# Minibinder mutations against a Rho guanine nucleotide exchange factor

A tryptophan on a β-strand marks this site on a Rho guanine nucleotide exchange factor from Thalictrum thalictroides. Hydrophobic neighbours and charged loops surround it, and an 85-residue minibinder lies across them with its first two helices.

Target sequence: MASFNVSIQESSDPAGKKPQKDSSKNAPLDGNVVFLVFCREDPVSEEELRDYLSSTYGDVVEEIVMEEIDILRQEQPLYARVTFRSQATVDAIMDGNERIQFVINGKHVWARIYIPRE

Starting binder: GEEFEFDVDMSNLSDEQRVMMRFFKSLHEILIRLIRRRKRNPKDESELSEDEKFFIDFLIDLYSDFFKSNGMDEMYEMFIRLLNQ

Predicted complex (target, then binder):
């Protein structure tokens, strides 16, 4: 009954190299989260972020988490995390750089792959 | 409270340097928010979230590269002392 399991291996491009054992499909992906920092004088809203990313890269955003702020003190978010649907999108956006700068509606935003340290 | 502010003549800086200088105010603002939170809730440990740690580390890296390139190491050391209060 399960004789096809041996032949259903991933058939990849002939130039590919596979140094790791990949046995998880739903495990969290490394490098699919990007951390954004904003200028205090030029705050960027979640809506501006989403509109910029969708118009620039397509339907690539899975989640945006803005800094939790004290609304009673009229704070504005100074950072956000953006989870992309795939690491391939992040790799394309970052293009091998450790950090990049977006210009969103004339506002400068620094971005870096999110790697939390304990 | 005294506001910590960089009183730098921005007119002689390149566009990239001007952008970098504006992010220093973001670091200062987040530190003020953290101090304010601790004073409001002294029983609260006021531990930094992972996102807050990453924000601070990210800006410190940007700030360090900028000040070292411009010979402003004393300002960098002052910010590090502020972070450790």
């Amino acid at each position: 009954m399960a004789s096809f399991n041996v032949s259903i291996q991933e058939s990849s491009d002939p130039a590919g190299k596979k140094p790791q054992k990949d046995s998880s499909k739903n495990a969290p992906l490394d490098g699919n989260v990007v951390f954004l920092v904003f200028c205090r004088e030029d705050p960027v809203s979640e809506e501006e972020l989403r509109d910029y990313l969708s118009s620039t890269y397509g339907d690539v955003v899975e989640e945006i988490v803005m800094e939790e702020i004290d609304i009673l003190r009229q704070e504005q978010p100074l950072y956000a995390r953006v989870t992309f649907r795939s690491q391939a999108t992040v790799d394309a956006i970052m293009d091998g750089n450790e950090r990049i700068q977006f210009v969103i509606n004339g506002k400068h935003v620094w971005a870096r792959i999110y790697i939390p340290r304990e | 409270g005294e506001e910590f502010e960089f009183d730098v003549d921005m007119s002689n800086l390149s566009d990239e340097q001007r952008v970098m200088m504006r992010f220093f105010k973001s670091l200062h603002e987040i530190l003020i928010r953290l101090i304010r939170r601790r004073k409001r809730n002294p029983k609260d440990e006021s531990e930094l979230s992972e996102d807050e740690k990453f924000f601070i580390d990210f800006l410190i890296d940007l700030y360090s590269d900028f000040f070292k390139s411009n010979g402003m190491d004393e300002m960098y050391e002052m910010f590090i002392r502020l972070l450790n209060q």

All structures and outcomes here come from computed predictions, not measurements. Each mutant is compared with the reference, the best design up to that point. Mutations are always in the binder.

## The strand face and its charged rim

Problem: Are F54N and L62F together predicted to make the binder stick better?

Solution: No, predicted binding stays roughly level. On helix 2, N54 keeps F54's contacts with target F35 and Y114, loses R112, and hydrogen-bonds to the I115 backbone. F62 gives up L62's packing against target R99 and W110. The new bond may offset some lost packing.

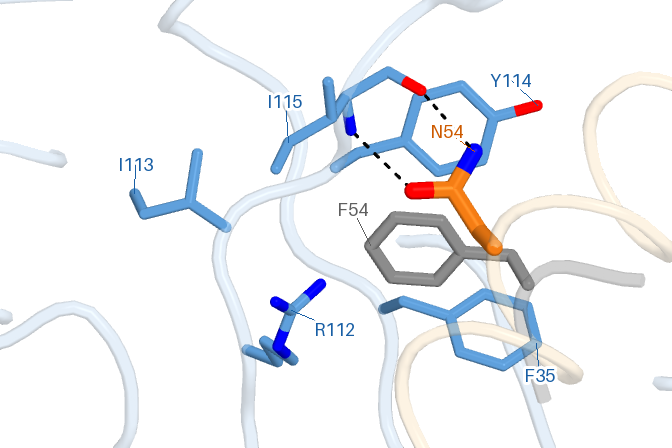
F54N beside target F35, R112, Y114 and I115, with the old side chain gray, the new one orange and the target blue. The close-ups each come from a single predicted structure, whose polar contacts are dashed; the description keeps to bonds found in a majority of the models.

Problem: Is the R36K mutant predicted to bind more strongly?

Solution: No, it appears comparable. On helix 1, R36 pairs with target E75 but also lies against the positive R73. K36 holds neither contact, so an attraction and a repulsion may vanish together.

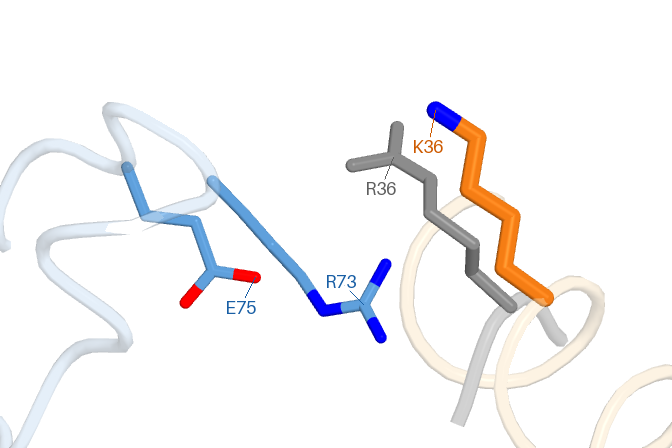
R36K with target R73 and E75.

Problem: A colleague expects R22M, R36E, E52L and F58L together to weaken binding. Does the prediction agree?

Solution: No, predicted binding is comparable. M22 trades a salt bridge with target D42 for packing on C39, and E36 pairs with target R73 instead of E75. L52 loses a glancing contact with target Y79. The smaller L58 keeps target W110 and R112 but no longer reaches V37, R99 or A111. The starting design remains the reference.

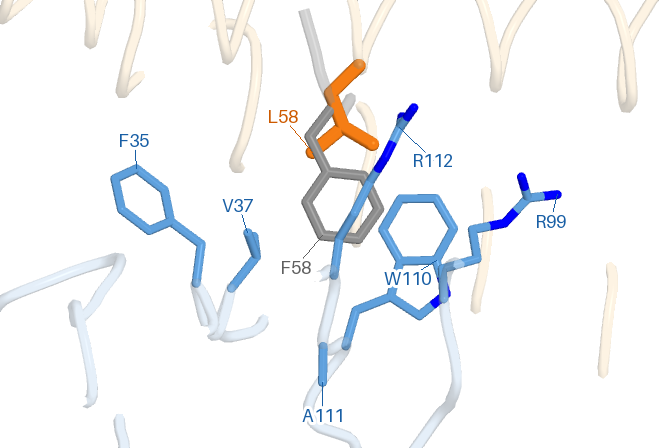
F58L with target V37, R99, W110, A111 and R112.

Problem: E29D with R36K would impair predicted recognition of the target. True?

Solution: Not true; it holds steady in the model. The shorter D29 loses target L78 but keeps the salt bridge to target R40, suggesting that either acid can serve. K36 again makes no lasting contact.

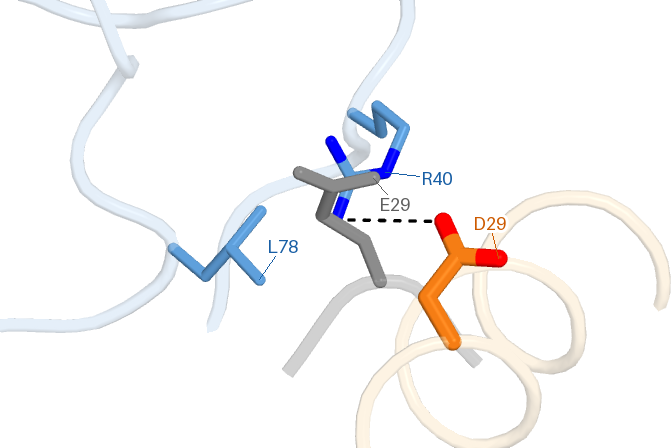
E29D with target R40 and L78.

Problem: Does combining S26A, E29S, E52D and F55E enhance predicted affinity?

Solution: No, it is greatly diminished, and the model cannot place the binder reliably. In the reference, S26 hydrogen-bonds to the backbone of target F38 and R40, E29 pairs with target R40, and E52 grazes target Y79. F55 sits among target F35, V37, L78 and Y79, where burying a charge could be costly, but no mutation can be singled out.

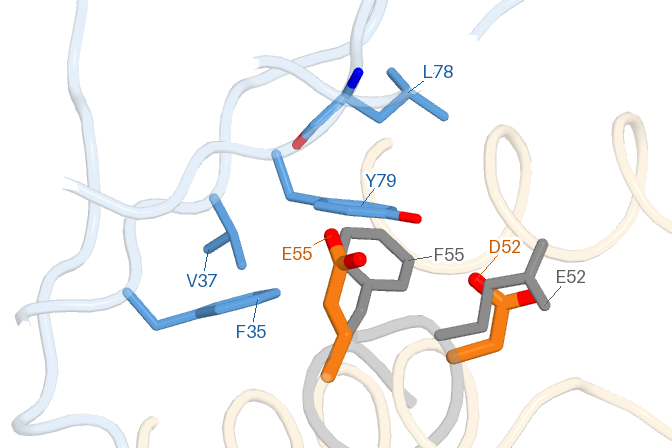
F55E and E52D laid onto the reference's pose, with target F35, V37, L78 and Y79.

## The target's tail and nearby strands

Problem: Do R36K and E50K make a better or a worse binder in the model?

Solution: A better one, as predicted, and it becomes the reference. On helix 2, E50 only brushes target Y114, P116 and R117, whereas K50 packs against P116, probably through its long hydrocarbon stem. K36 makes no stable contact, and since R36K alone changes little, E50K is the likely source of the gain.

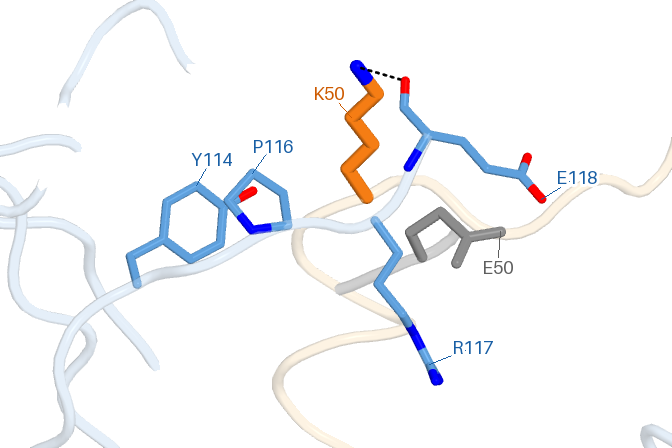
E50K with target Y114, P116, R117 and E118.

Problem: Are K36R, R40E, F54W and D61N together predicted to help the binder stick?

Solution: No, predicted binding worsens. R36 regains its mixed contacts with target R73 and E75, and binder E40 replaces a repulsion from R73 with a salt bridge. However, W54 loses target R112 and I115, and neutral N61 gives up the salt bridge to R112. These helix 2 losses may outweigh the new pairings.

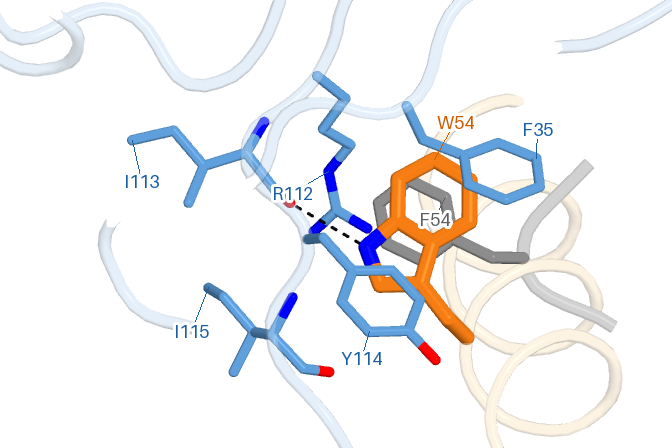
F54W with target F35, R112, Y114 and I115.

## The loop facing helix 1

Problem: Is the L27N mutant predicted to bind more strongly?

Solution: Yes, it appears to bind far more strongly, and it becomes the reference. L27 has no consistent target contact, while N27 hydrogen-bonds to the backbone of target F38 and R40. An amide can donate and accept hydrogen bonds, which plausibly suits this stretch of exposed backbone. The pose shifts too: binder S26 swaps its backbone bond from target F38 to E41, and binder F58 reaches target F35.

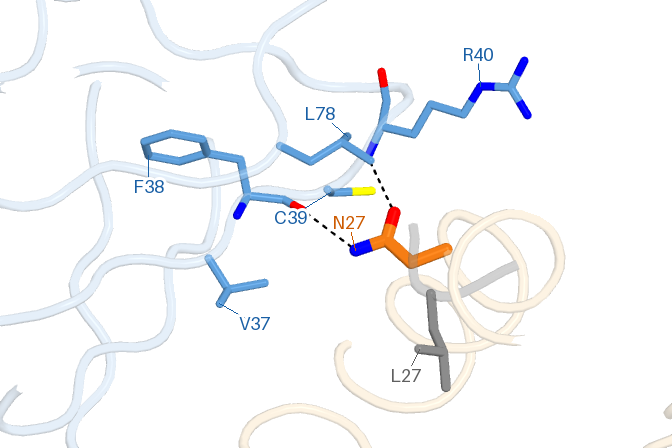
L27N with target V37, F38, C39 and R40.

Problem: A colleague expects R22K to bind more poorly than the reference. Does the prediction agree?

Solution: No, predicted binding is comparable. K22 keeps the salt bridge to target D42 and adds packing against C39. Either positive side chain seems to fit.

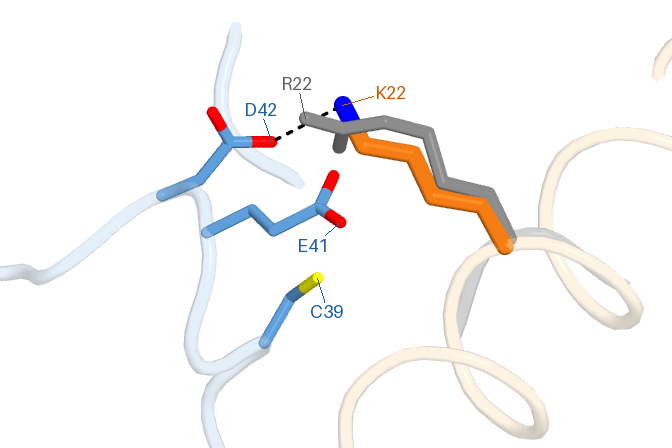
R22K with target C39, E41 and D42.

## Around the tryptophan and the hydrophobic patch

Problem: D61E would impair predicted recognition. True?

Solution: Not true; it stays steady in the model. Both acids form a salt bridge with target R112 and lie near the like-charged E98, so the extra length leaves the charge balance much the same.

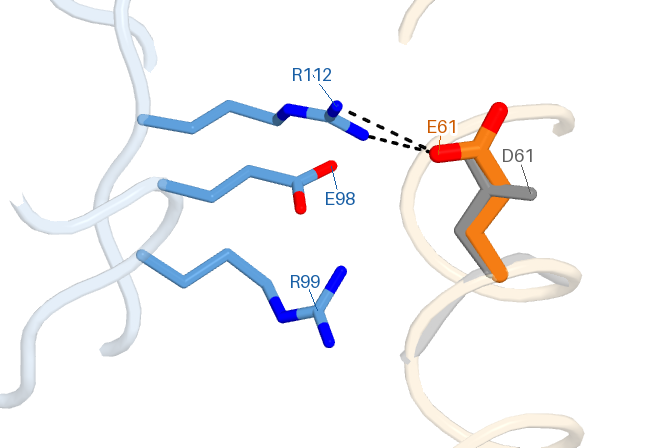
D61E with target E98, R99 and R112.

Problem: Does F23V with K53L enhance predicted affinity?

Solution: No, it is comparable. On helix 1, V23 keeps target C39 and W110 but loses V37 and F38, so the full ring appears dispensable. Position 53 has no persistent target contact as either residue.

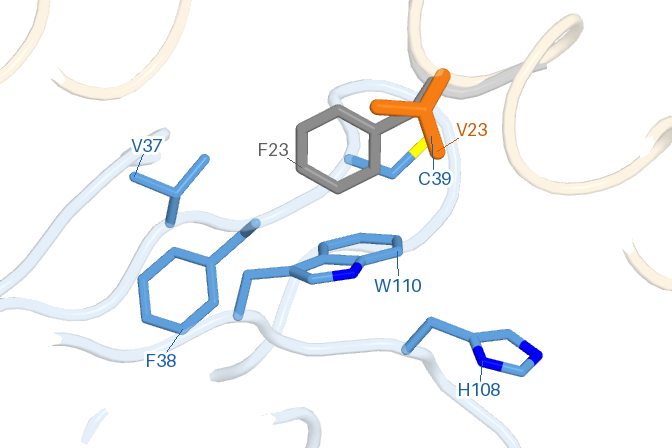
F23V with target V37, F38, C39 and W110.

Problem: Does L59Y make a better or a worse binder in the model?

Solution: A worse one, by prediction. L59 on helix 2 just grazes target V37, and Y59 has no stable contact. Binder F55 also loses target L78. The larger ring may disturb nearby packing, though the contacts do not clearly explain the drop.

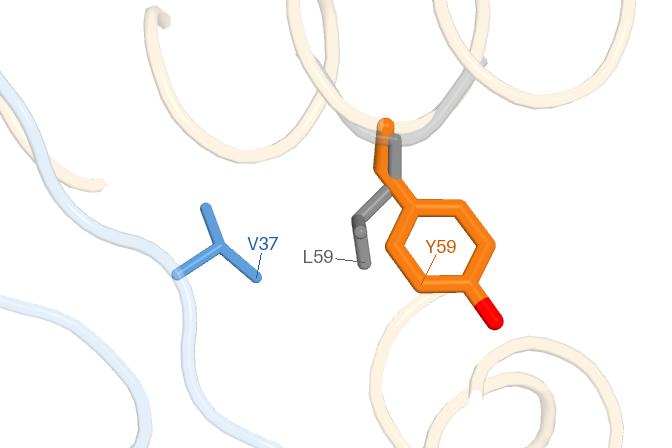
L59Y with target V37.

Problem: Are S26G, N27W, F54A and Y76E together predicted to improve binding?

Solution: No, predicted binding is far worse, and the pose moves. W27 packs on target V37, R40 and L78 but keeps only the F38 backbone bond. G26 bonds to target R40 through its own backbone and loses E41. A54 retains only target Y114, and position 76 on helix 3 has no steady contact either way. Fewer loop bonds and thinner packing could both contribute.

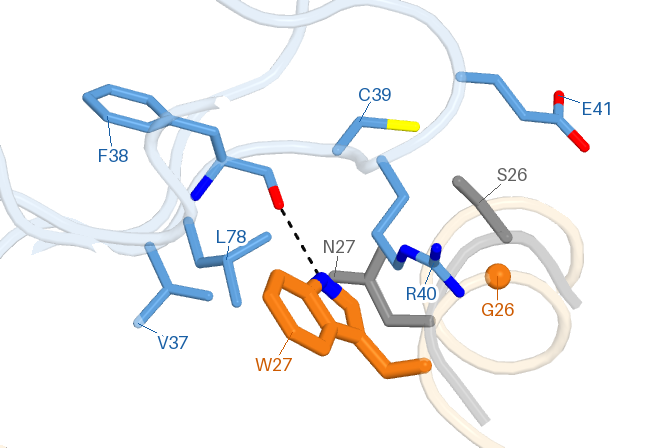
N27W and S26G with target V37, F38, R40, E41 and L78.

Problem: Is the E16M mutant predicted to bind more strongly?

Solution: No, it appears comparable. E16 makes no lasting contact, and M16 merely skims target Q101 and W110, probably too lightly to matter.

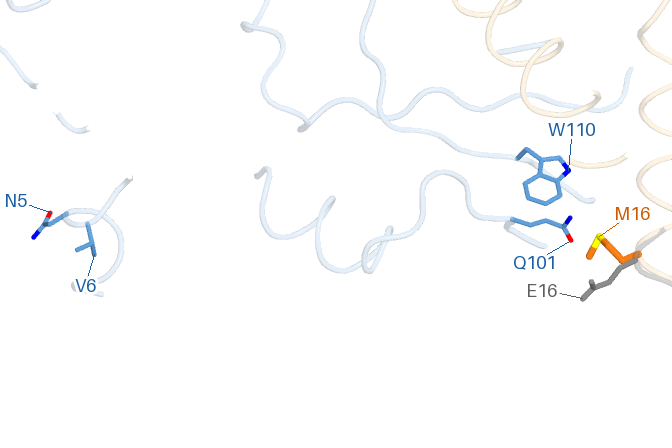
E16M with target Q101 and W110.

Problem: A colleague expects F55Q to bind more poorly. Does the prediction agree?

Solution: No, predicted binding is comparable. Q55 still packs against target F35 and Y79, though it loses V37 and L78. A neutral polar residue is thus tolerated, which suggests that the earlier F55E mutant suffers from its charge or its accompanying mutations.

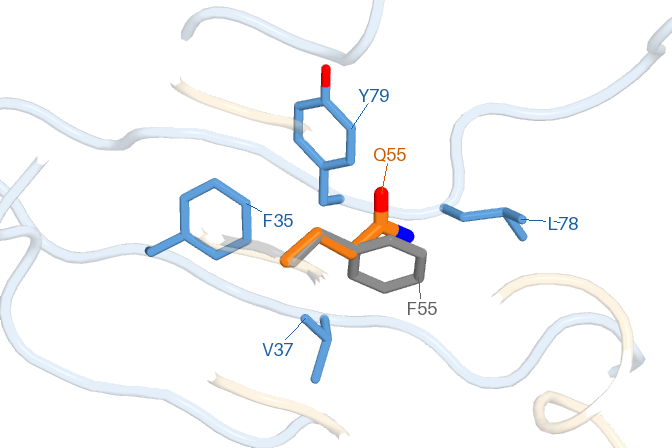
F55Q with target F35, V37, L78 and Y79.

## Helix 1 beside target R40

Problem: S26A, I30P, R40A and L62M together would impair predicted recognition. True?

Solution: Not true; it improves in the model, and this mutant becomes the reference. A26 replaces hydrogen bonds to the backbone of target R40 and E41 with packing on E41. P30 keeps target L78 and adds target R40. Proline often bends helices, so it may alter the fit. Binder position 40 has no steady contact before or after, and M62 preserves packing on target R99 and W110. Binder K50 also gains a salt bridge to target E118. No single mutation can be credited.

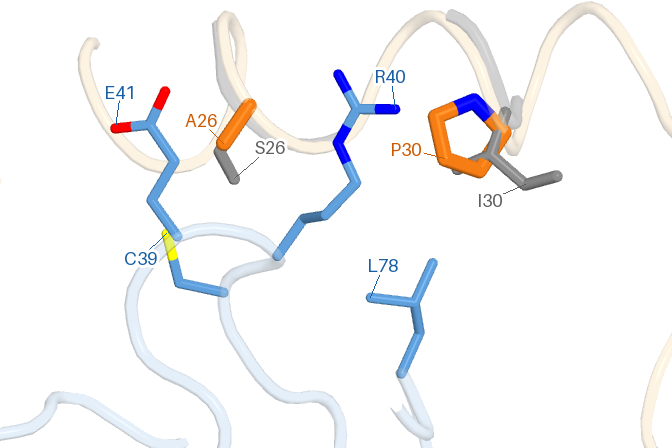
S26A and I30P with target R40, E41 and L78.

## What the target wants

This last reference is the best design overall, predicted to bind far better than the start, with a confidently modelled interface. It carries S26A, L27N, I30P, R36K, R40A, E50K and L62M.

Final binder: GEEFEFDVDMSNLSDEQRVMMRFFKANHEPLIRLIKRRKANPKDESELSKDEKFFIDFLIDMYSDFFKSNGMDEMYEMFIRLLNQ

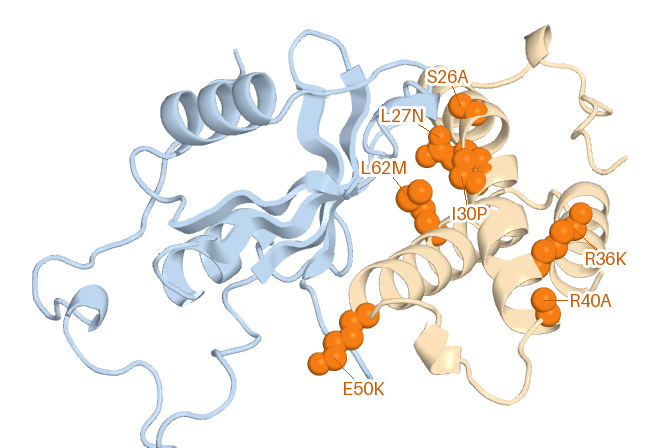
The final complex, with the target pale blue, the binder pale orange and the mutated side chains as orange spheres.

The predictions most clearly favor asparagine at binder position 27, bonding to the backbone of target F38 and R40. They also favor lysine at 50 beside target P116 and E118, and A26 and P30 as part of a group.

Binder M20, F23, F54, F55, F58 and M62 cover the patch around target F35, V37 and W110. Each phenylalanine gives way to a smaller, uncharged residue in some mutant with little predicted cost. At the rim, binder R22 pairs with target E41 and D42, while binder E29, D51, D57, D61 and D65 pair with target R40, R81, R117, R112 and R99 respectively. Charge-preserving swaps at 22, 29 and 61 are tolerated.

The predictions argue against tyrosine at 59. Glutamate at 55, tryptophan at 27 or 54, glycine at 26, alanine at 54 and asparagine at 61 also call for caution, though each appears only alongside other mutations.